A methionine projects from one strand of the binding site on this lipocalin-like domain-containing protein from Sphingobacteriaceae, and the starting design, a 73-residue minibinder, lays its own strands against it. All structures and binding effects described here are computed, and none has been measured.

Target sequence: MKKTLLLLMVCLGLACKKKTVNAEDDITKYSWPLQSATVSPALLINGQLETDFKTKSASQACLNHNYSIEFFKSGNFAFGSNGPLCDMISYKNATWVKNGSQITLNYGTGSSHTIQISGSVITDKYVFEQNNTTYTVTYIFTAKPK

Starting binder: EVEEYEKDGARIRREGNKAYVDAIGKDKKEYRLTFDLTKASSAASVDGTDGFATAHKHGDHIHLRFFFLDLPQ

Backbone model:
């Protein structure tokens, strides 16, 4: 009984001390594959209400072809994909700065975009207006060890 | 300014405050997505198709994200 109880307590203590690696402590140690891309409210496209912009995508949509973001120790960042019709952005002058739970992406021309990080999850949001309705597209990236 | 290039069967071009994506469908017709670059973000769709994309303007750079572009036959 004593050994069994002690072993159980030691296992619980070890489990508590073996918390998963907190990717936000060093975002450059991970790749950040796209987990989901969703729009809210639902968007009317060709007579259908759509919310899922990743798995519904056609063969030409790069978001469903290993889309990811990577942060480099040099201070640069890049989005990547194996799919067609990917981003038109030059990443030569693209830099990142992390301050707590915020990562600011700078594109070298005085324009920036801030994304949020918590644990192993990055949340990137864009807002656009169409037909007098404001839509939010939410991209979720999750950490994957390199 | 972003000029013009071709990628994966689509022609992508900027003209002033507009960006265009022209793609040839399987029916050999040209389809055009048009983005209003006077806004920080804009969206475009192709009537009668599931084609949809957004443009996010970052100073002199344009971040095009294509959600899907399934052009008709």
């Amino acid at each position: 009984m004593k050994k069994t109880l002690l072993l159980l307590m030691v296992c619980l203590g070890l489990a508590c001390k073996k918390k998963t690696v907190n990717a936000e402590d060093d975002i450059t140690k991970y790749s950040w594959p796209l987990q989901s891309a969703t729009v809210s409210p639902a968007l009317l496209i060709n007579g259908q209400l759509e919310t899922d912009f990743k798995t519904k995508s056609a063969s030409q949509a790069c978001l469903n072809h290993n889309y990811s973001i990577e942060f480099f120790k040099s201070g640069n960042f890049a989005f990547g994909s194996n799919g067609p019709l990917c981003d038109m952005i030059s990443y030569k002058n693209a830099t990142w700065v992390k301050n707590g739970s915020q990562i600011t992406l700078n594109y070298g021309t005085g324009s920036s975009h801030t994304i949020q990080i918590s644990g192993s999850v990055i949340t990137d949001k864009y807002v656009f207006e169409q037909n007098n309705t404001t839509y939010t597209v939410t991209y979720i990236f999750t950490a994957k060890p390199k | 300014e972003v000029e013009e290039y071709e990628k994966d069967g689509a022609r992508i071009r900027r003209e002033g405050n507009k960006a265009y994506v022209d793609a040839i469908g399987k029916d050999k017709k040209e389809y055009r997505l048009t983005f209003d670059l006077t806004k920080a973000s804009s969206a475009a769709s192709v009537d009668g198709t599931d084609g949809f994309a957004t443009a996010h303007k970052h100073g002199d750079h344009i971040h095009l994200r294509f959600f899907f572009l399934d052009l008709p036959q």

Each trial is compared with the reference, meaning the best design so far, which is initially the starting binder.

Trial 1 combines D50G and F52N. The binder's Asp50, in a loop, grazes target Ile45, Asn46 and Lys56, while Phe52, in its sixth strand, rests against target Leu43, Ile45, Phe53 and Phe128. According to the prediction, the pair makes the binder far worse at holding the target. No reliable bound structure emerges. A small polar amide is probably a poor substitute for a ring in so hydrophobic a patch, although the glycine may contribute.

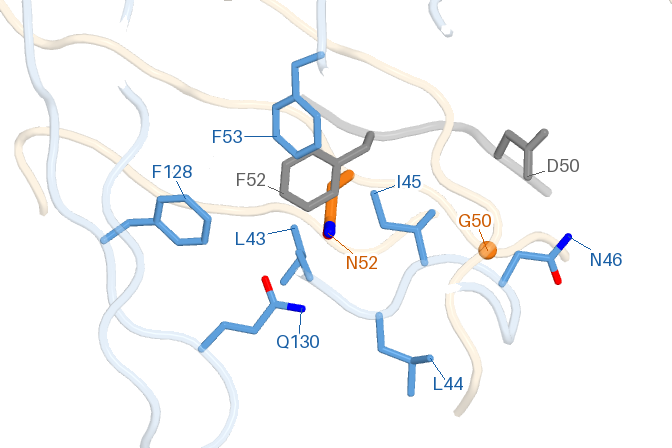
F52N and D50G overlaid on the earlier pose near target Leu43, Ile45, Phe53 and Phe128, with old side chains gray, new ones orange and target residues blue. These views use one predicted model apiece and draw its polar contacts as dashes; only those that persist from model to model count as bonds in the text.

Trial 2 makes the swap H61G at the start of the binder's seventh strand, where the histidine brushes target Ser90 and Tyr107. Against the reference, it is predicted to give a much better binder, and it is kept. The glycine itself hardly meets the target, but neighbouring Ile62 gains backbone hydrogen bonds to target Ser90, and binder Asp50 bonds to target Asn46. Less bulk and a freer backbone may let the strand settle against the target's.

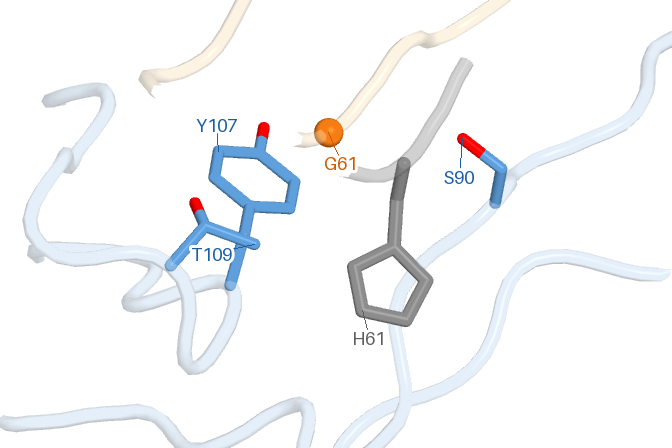
H61G beside target Ser90, Tyr107 and Thr109.

Trial 3 pairs E6L with A43M. Glu6, in the binder's first strand, skims target Met88, and Ala43, in the fifth, lies against target Phe128. Predicted binding is severely impaired, and the complex cannot be modelled with confidence. Methionine may be too long for the space beside the ring, though the swaps are not separated.

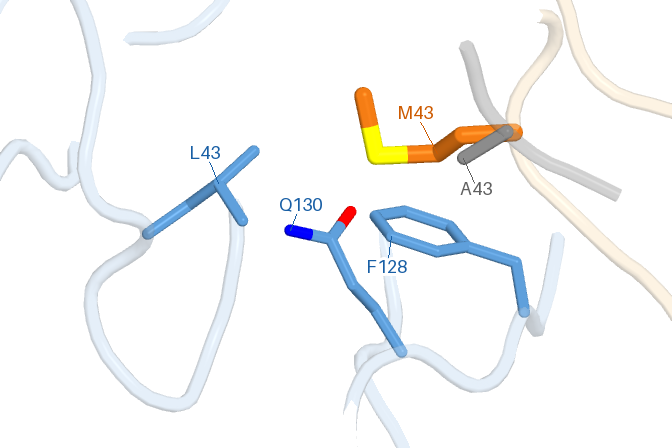
A43M near target Leu43, Phe128 and Gln130.

Trial 4 changes the same alanine, against target Phe128, with A43P alone. In computed binding, the advantage goes to the reference by a wide margin. Again there is no dependable pose. Proline lacks a backbone NH and probably distorts the strand, so this position seems to suit a small residue that leaves the backbone regular.

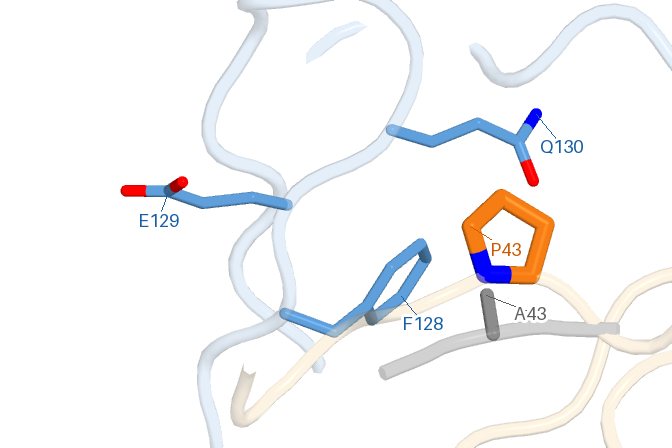
A43P overlaid on the earlier pose near target Phe128, Glu129 and Gln130.

Trial 5 joins T49K and H63Y. The binder's loop residue Thr49 lightly meets target Ile45 and Asn46. His63, in the seventh strand, packs against target Phe79, Asp87 and Ile89 and hydrogen-bonds to the aspartate. The prediction makes this variant far worse at holding the target, with no trustworthy arrangement of the chains. A large, rigid ring may fit badly beside the aspartate, but the lysine could also be responsible.

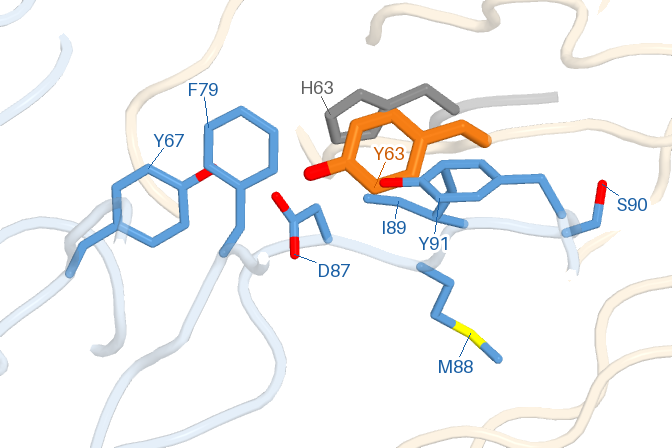
H63Y overlaid on the earlier pose near target Tyr67, Phe79, Asp87 and Ile89.

Trial 6 introduces S41D in the binder's fifth strand, where the serine bonds to the backbone of target Val127 and touches Phe128. The swap is predicted to leave binding essentially unchanged, and it is not kept. Aspartate packs against both residues without the hydrogen bond, and binder Phe-free strand neighbours His58 and Arg65 lose links to target His113 and Tyr126, respectively. These interactions appear dispensable here.

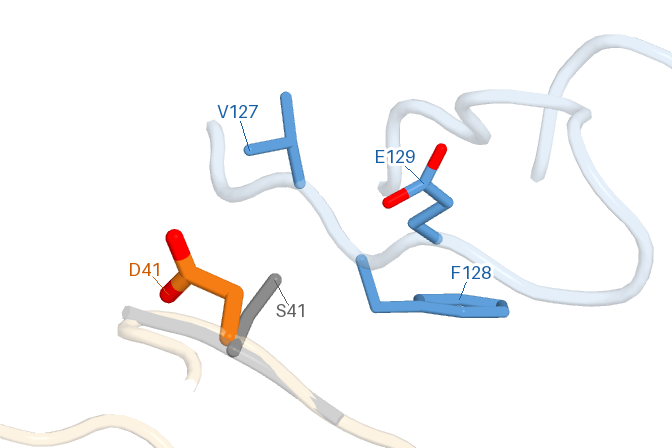
S41D beside target Val127, Phe128 and Glu129.

Trial 7 combines F67V and Q73I. Phe67, in the binder's seventh strand, contacts target Phe53, Leu63 and Tyr139, and the terminal Gln73 rests on target Gly83. Modelled binding is preserved, and the reference stands. Valine reaches only Phe53, and the isoleucine finds no lasting partner. A new hydrogen bond from binder Asp60 to target Thr109 may offset some losses, but the contacts do not fully explain the tie.

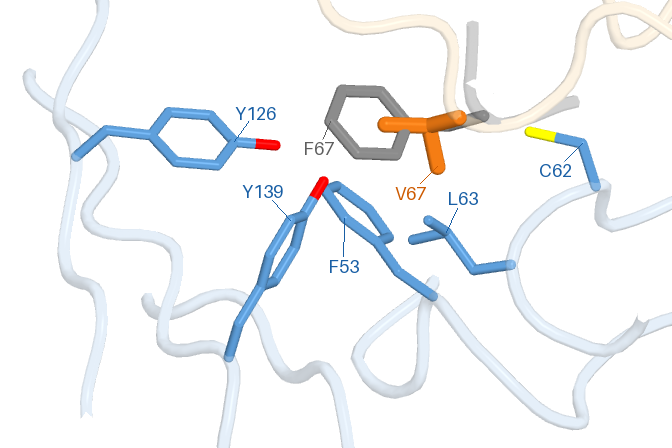
F67V near target Phe53, Leu63 and Tyr139.

Trial 8 brings together H56Q and L64I. His56, in the binder's sixth strand, only grazes target Tyr126 and Val127, while Leu64, in the seventh, pairs its backbone with target Met88. The predicted advantage goes to the variant, which becomes the reference. Glutamine packs on Tyr126 and bonds to the Val127 backbone. Isoleucine retains the pairing and adds packing on Met88, as does binder Ala10. A flexible amide and a branched, strand-favouring residue both plausibly help, and neither can be credited alone.

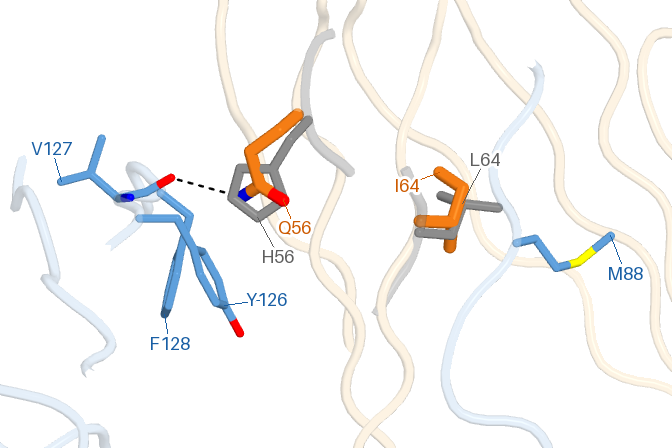
L64I and H56Q with target Met88, Tyr126 and Val127.

Trial 9 makes the swap Y5R in the binder's first strand, where the tyrosine lies against target Met88 and Ser90. According to the prediction, the binder is no better or worse at holding the target, so the tyrosine stays. Arginine makes no persistent contact, while binder Phe68 picks up target Ala61. The ring seems inessential, perhaps because other binder residues also cover Met88.

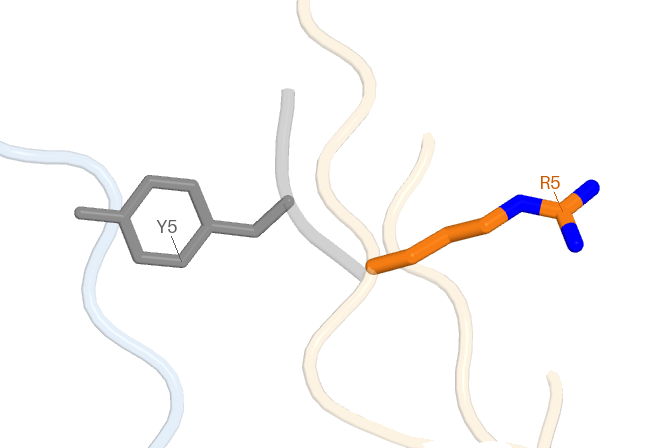
Y5R with the old binder overlaid on the new pose and no target residue near enough to draw.

Trial 10 pairs T49S with R65K. The binder's Thr49 brushes target Asn46, and Arg65, in the seventh strand, packs on target Tyr126. The variant is predicted to be a poorer binder than the reference. Both new residues keep those same partners, so the contacts offer little explanation. Arginine's flat guanidinium group may suit the aromatic ring better than lysine's amine does.

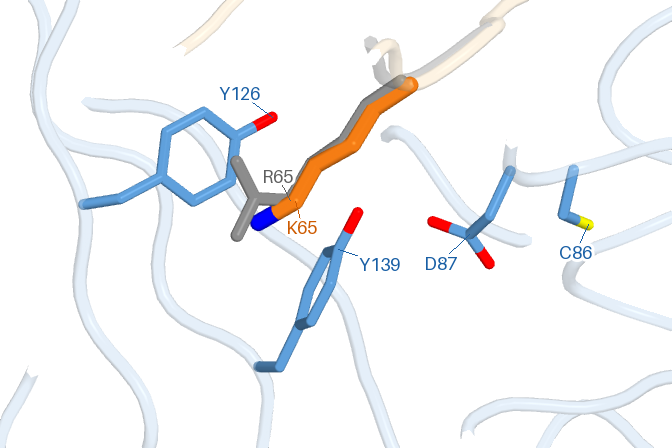
R65K near target Asp87, Tyr126 and Tyr139.

Trial 11 applies Y5Q and T49N to the binder's tyrosine on target Met88 and Ser90 and its threonine near target Asn46. Computed binding is impaired. Glutamine leaves Met88, bonding to the target's Ile89 backbone and touching Ser90, while asparagine still skims Asn46. Farther away, binder Leu71 and Gln73 lose hydrogen bonds to target Leu85 and Ser81. That loosening of the tail may matter, though it cannot be traced to either swap.

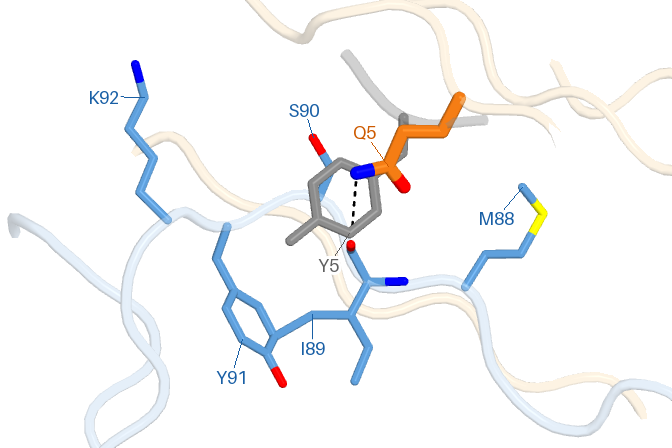
Y5Q beside target Met88, Ile89 and Ser90.

Trial 12 combines H58F and H63R. His58, in the binder's sixth strand, packs on target Tyr107 and bonds through its backbone to Thr109. His63 still sits among target Phe79, Asp87 and Ile89. In predicted binding the variant has the advantage, and both swaps are carried forward. Phenylalanine keeps the old contacts and adds target His113. Arginine forms a salt bridge with Asp87, hydrogen-bonds to target Tyr67 and Tyr107, and still packs on Phe79 and Ile89. A flexible chain with a charged tip seems well matched to this partly hydrophobic, partly acidic pocket, although the gain belongs to the pair.

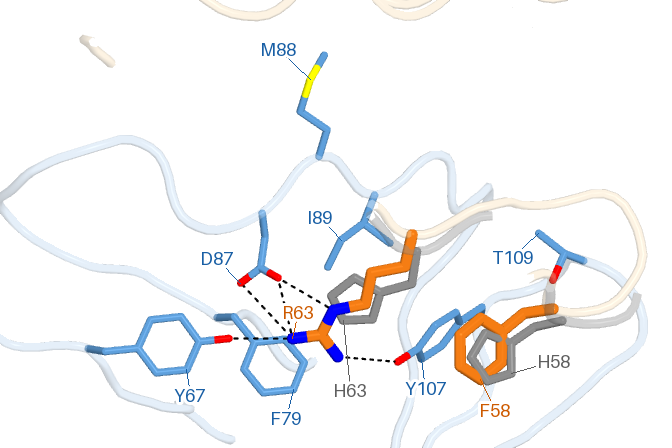
H63R and H58F among target Tyr67, Phe79, Asp87, Ile89 and Tyr107.

Trial 13 joins Y5R and I12V, in the binder's first and second strands, where both old residues lie against target Met88. The prediction makes the binder worse at holding the target. Valine still touches Met88, whereas arginine only skims the target from Met88 to Tyr91. Since Y5R alone was tolerated earlier, the shorter valine, or thinning the cover on Met88 from both positions at once, is a likely cause.

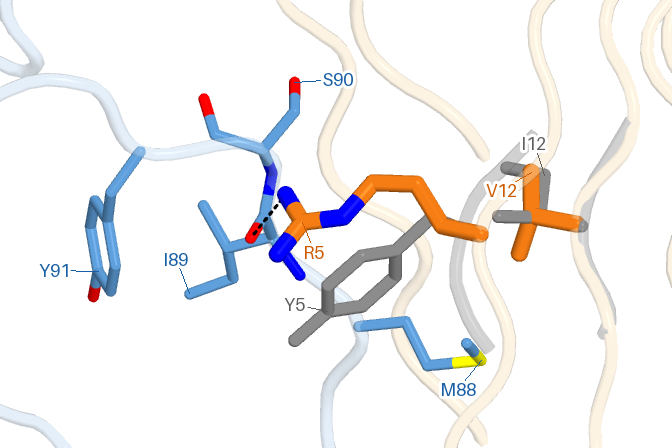
Y5R and I12V near target Met88, Ile89, Ser90 and Tyr91.

Trial 14 couples Y5R with T49S, replacing the binder's ring on target Met88 and its threonine at the fringe of target Asn46. Predicted binding is about level with the reference, which is retained. Arginine bonds to the target's Ile89 backbone and touches Ser90, and serine remains peripheral. This tolerance of serine points toward R65K as the costly swap in trial 10, although the reference has since changed.

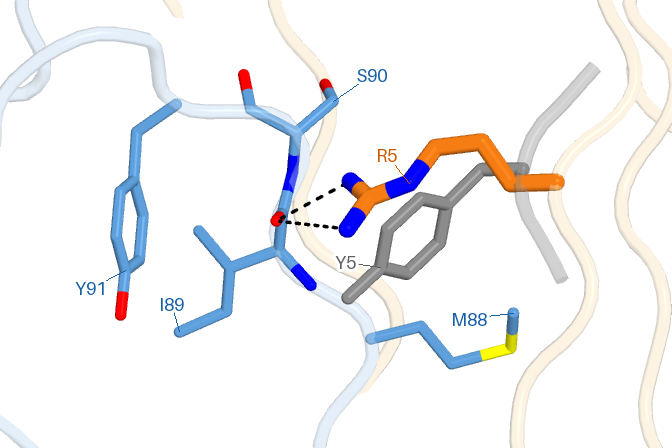
Y5R beside target Met88, Ile89 and Ser90.

Trial 15 pairs Y5R with F67Y. The binder's Tyr5 rests on target Met88, and its Phe67 on target Phe53 and Leu63. Modelled binding is impaired. Arginine again bonds to the Ile89 backbone, and the new tyrosine keeps the old packing while adding hydrogen bonds to target Tyr126 and Tyr139. However, binder Ala10 leaves Met88, and Gln73 loses a bond to target Ser81. The hydroxyl may cost more to bury than its bonds return, or may shift the fit.

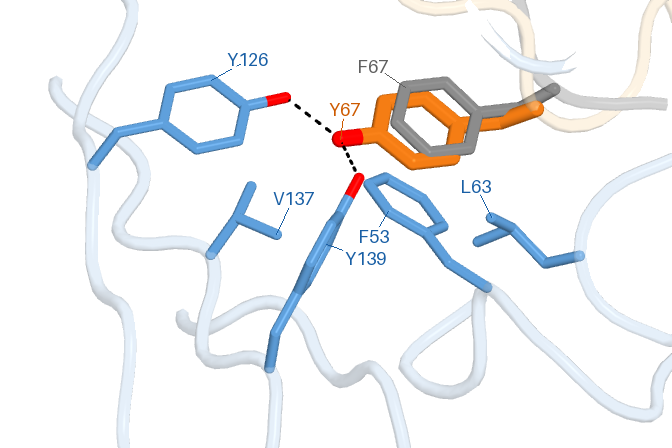
F67Y among target Phe53, Leu63, Tyr126 and Tyr139.

Trial 16 combines T54V and F67I. Thr54, in the binder's sixth strand, bonds to target Tyr126 and packs on Phe128, while Phe67 covers target Phe53 and Leu63. The computed advantage goes to the reference. Valine keeps the packing but cannot make the hydrogen bond. Isoleucine holds Phe53, gives up Leu63 and pairs its backbone with target Cys62. As a smaller residue at 67 was tolerated in trial 7, the missing threonine hydroxyl is the likelier, though unproven, cause.

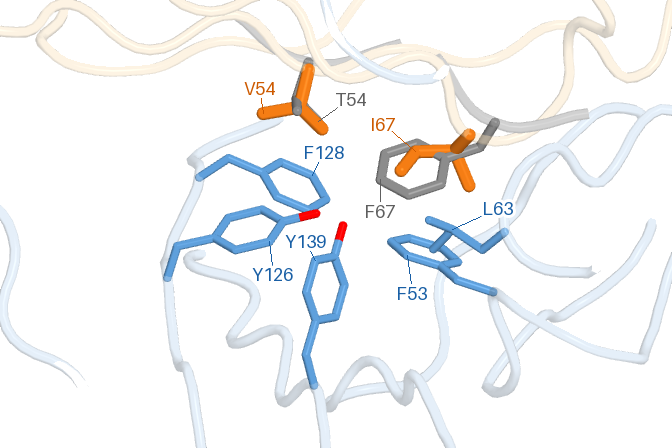
F67I and T54V near target Phe53, Leu63, Tyr126 and Phe128.

Trial 17 makes the swaps K7R and A40P. Lys7, in the binder's first strand, lies along target Leu85, and the loop residue Ala40 has no regular partner. According to the prediction, the binder holds the target no better or worse, and neither swap is kept. Arginine packs as lysine did, presumably through its similar hydrocarbon stem, and the proline stays clear of the target.

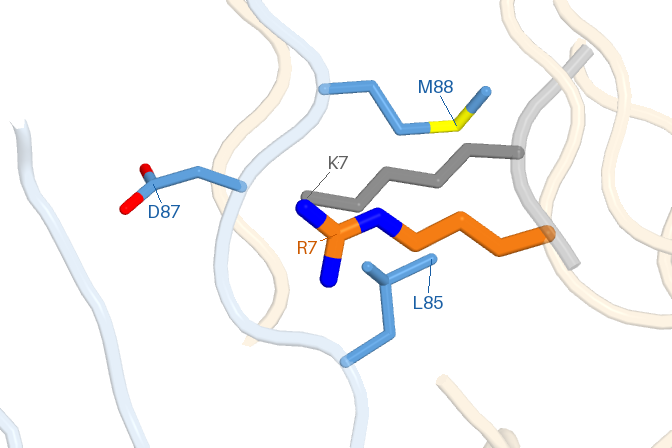
K7R near target Leu85, Asp87 and Met88.

Trial 18 introduces S45Q in the binder's fifth strand, where the serine makes no consistent target contact. The swap is predicted to leave binding much as it was, so the reference remains. Glutamine reaches the backbone of target Leu44, but this hydrogen bond probably gains little over bonding to water.

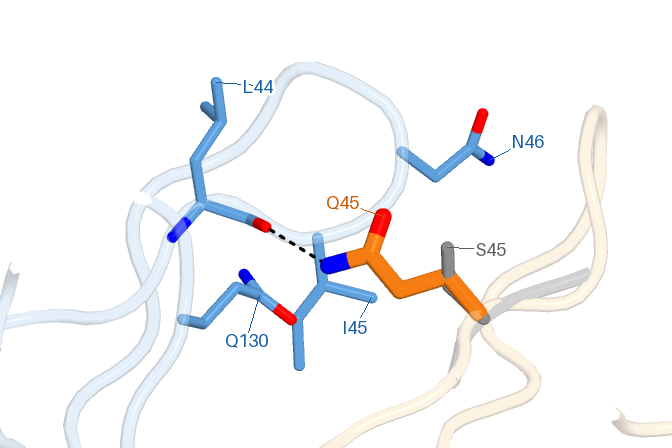
S45Q near target Leu44, Ile45 and Asn46.

Trial 19 joins F52M and L69K. The binder's Phe52 sits among target Leu43, Ile45, Phe53 and Phe128, and its loop residue Leu69 grazes target Gln60 and Pro84. Predicted binding is greatly impaired. Methionine loses Phe53, and lysine only brushes target Ala58 and Ala61. Binder Ser41, Asp50 and Thr54 also lose their polar links to target Val127, Lys56 and Tyr126. Together with trial 1, this suggests that the ring steadies the whole region, although position 52 is never changed alone.

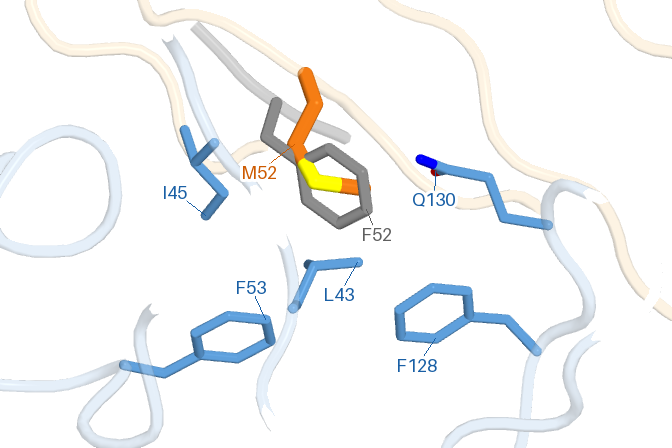
F52M among target Leu43, Ile45, Phe53 and Phe128.

The best design overall is that of trial 12, carrying H56Q, H58F, H61G, H63R and L64I. It is predicted to bind far better than the starting design, with a confidently modelled interface.

Final binder: EVEEYEKDGARIRREGNKAYVDAIGKDKKEYRLTFDLTKASSAASVDGTDGFATAQKFGDGIRIRFFFLDLPQ

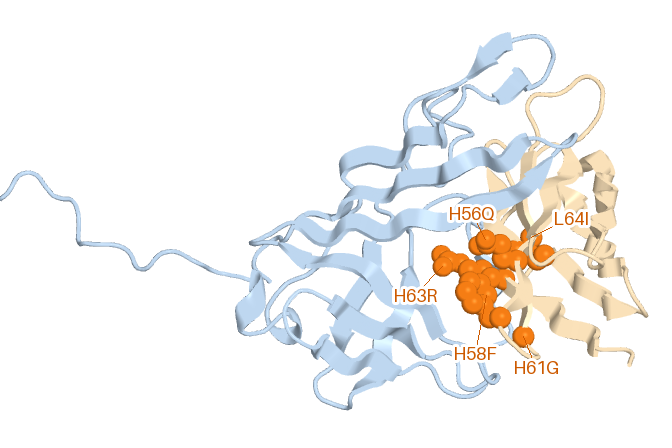
The whole final complex, with the target pale blue, the binder pale orange and side chains that differ from the start as orange spheres.

The predictions favor a binder whose seventh strand and tail pair with the target's backbone from Leu85 to Ser90. Glycine at binder position 61 is the one improvement isolated by a single swap. Isoleucines at 12 and 64 cover target Met88. Arginine at 63 meets target Asp87 and its neighbouring tyrosines, and phenylalanine at 58 lies against target Tyr107 and His113. Around target Tyr126, the favored binder residues are threonine at 54, glutamine at 56 and arginine at 65, while the hydrophobic patch around target Phe128 appears to want phenylalanine at 52 and a small alanine at 43.

Binder positions 5, 7, 40, 41 and 45 accept the swaps that tied without any predicted gain, and extra hydrogen bonds are not in themselves rewarded. Proline at 43 is clearly disfavored. On the less certain evidence of paired swaps, the predictions also argue against methionine at 43, losing the ring at 52 or the hydroxyl at 54, shortening 12, lysine at 65, and tyrosine at 63 or 67.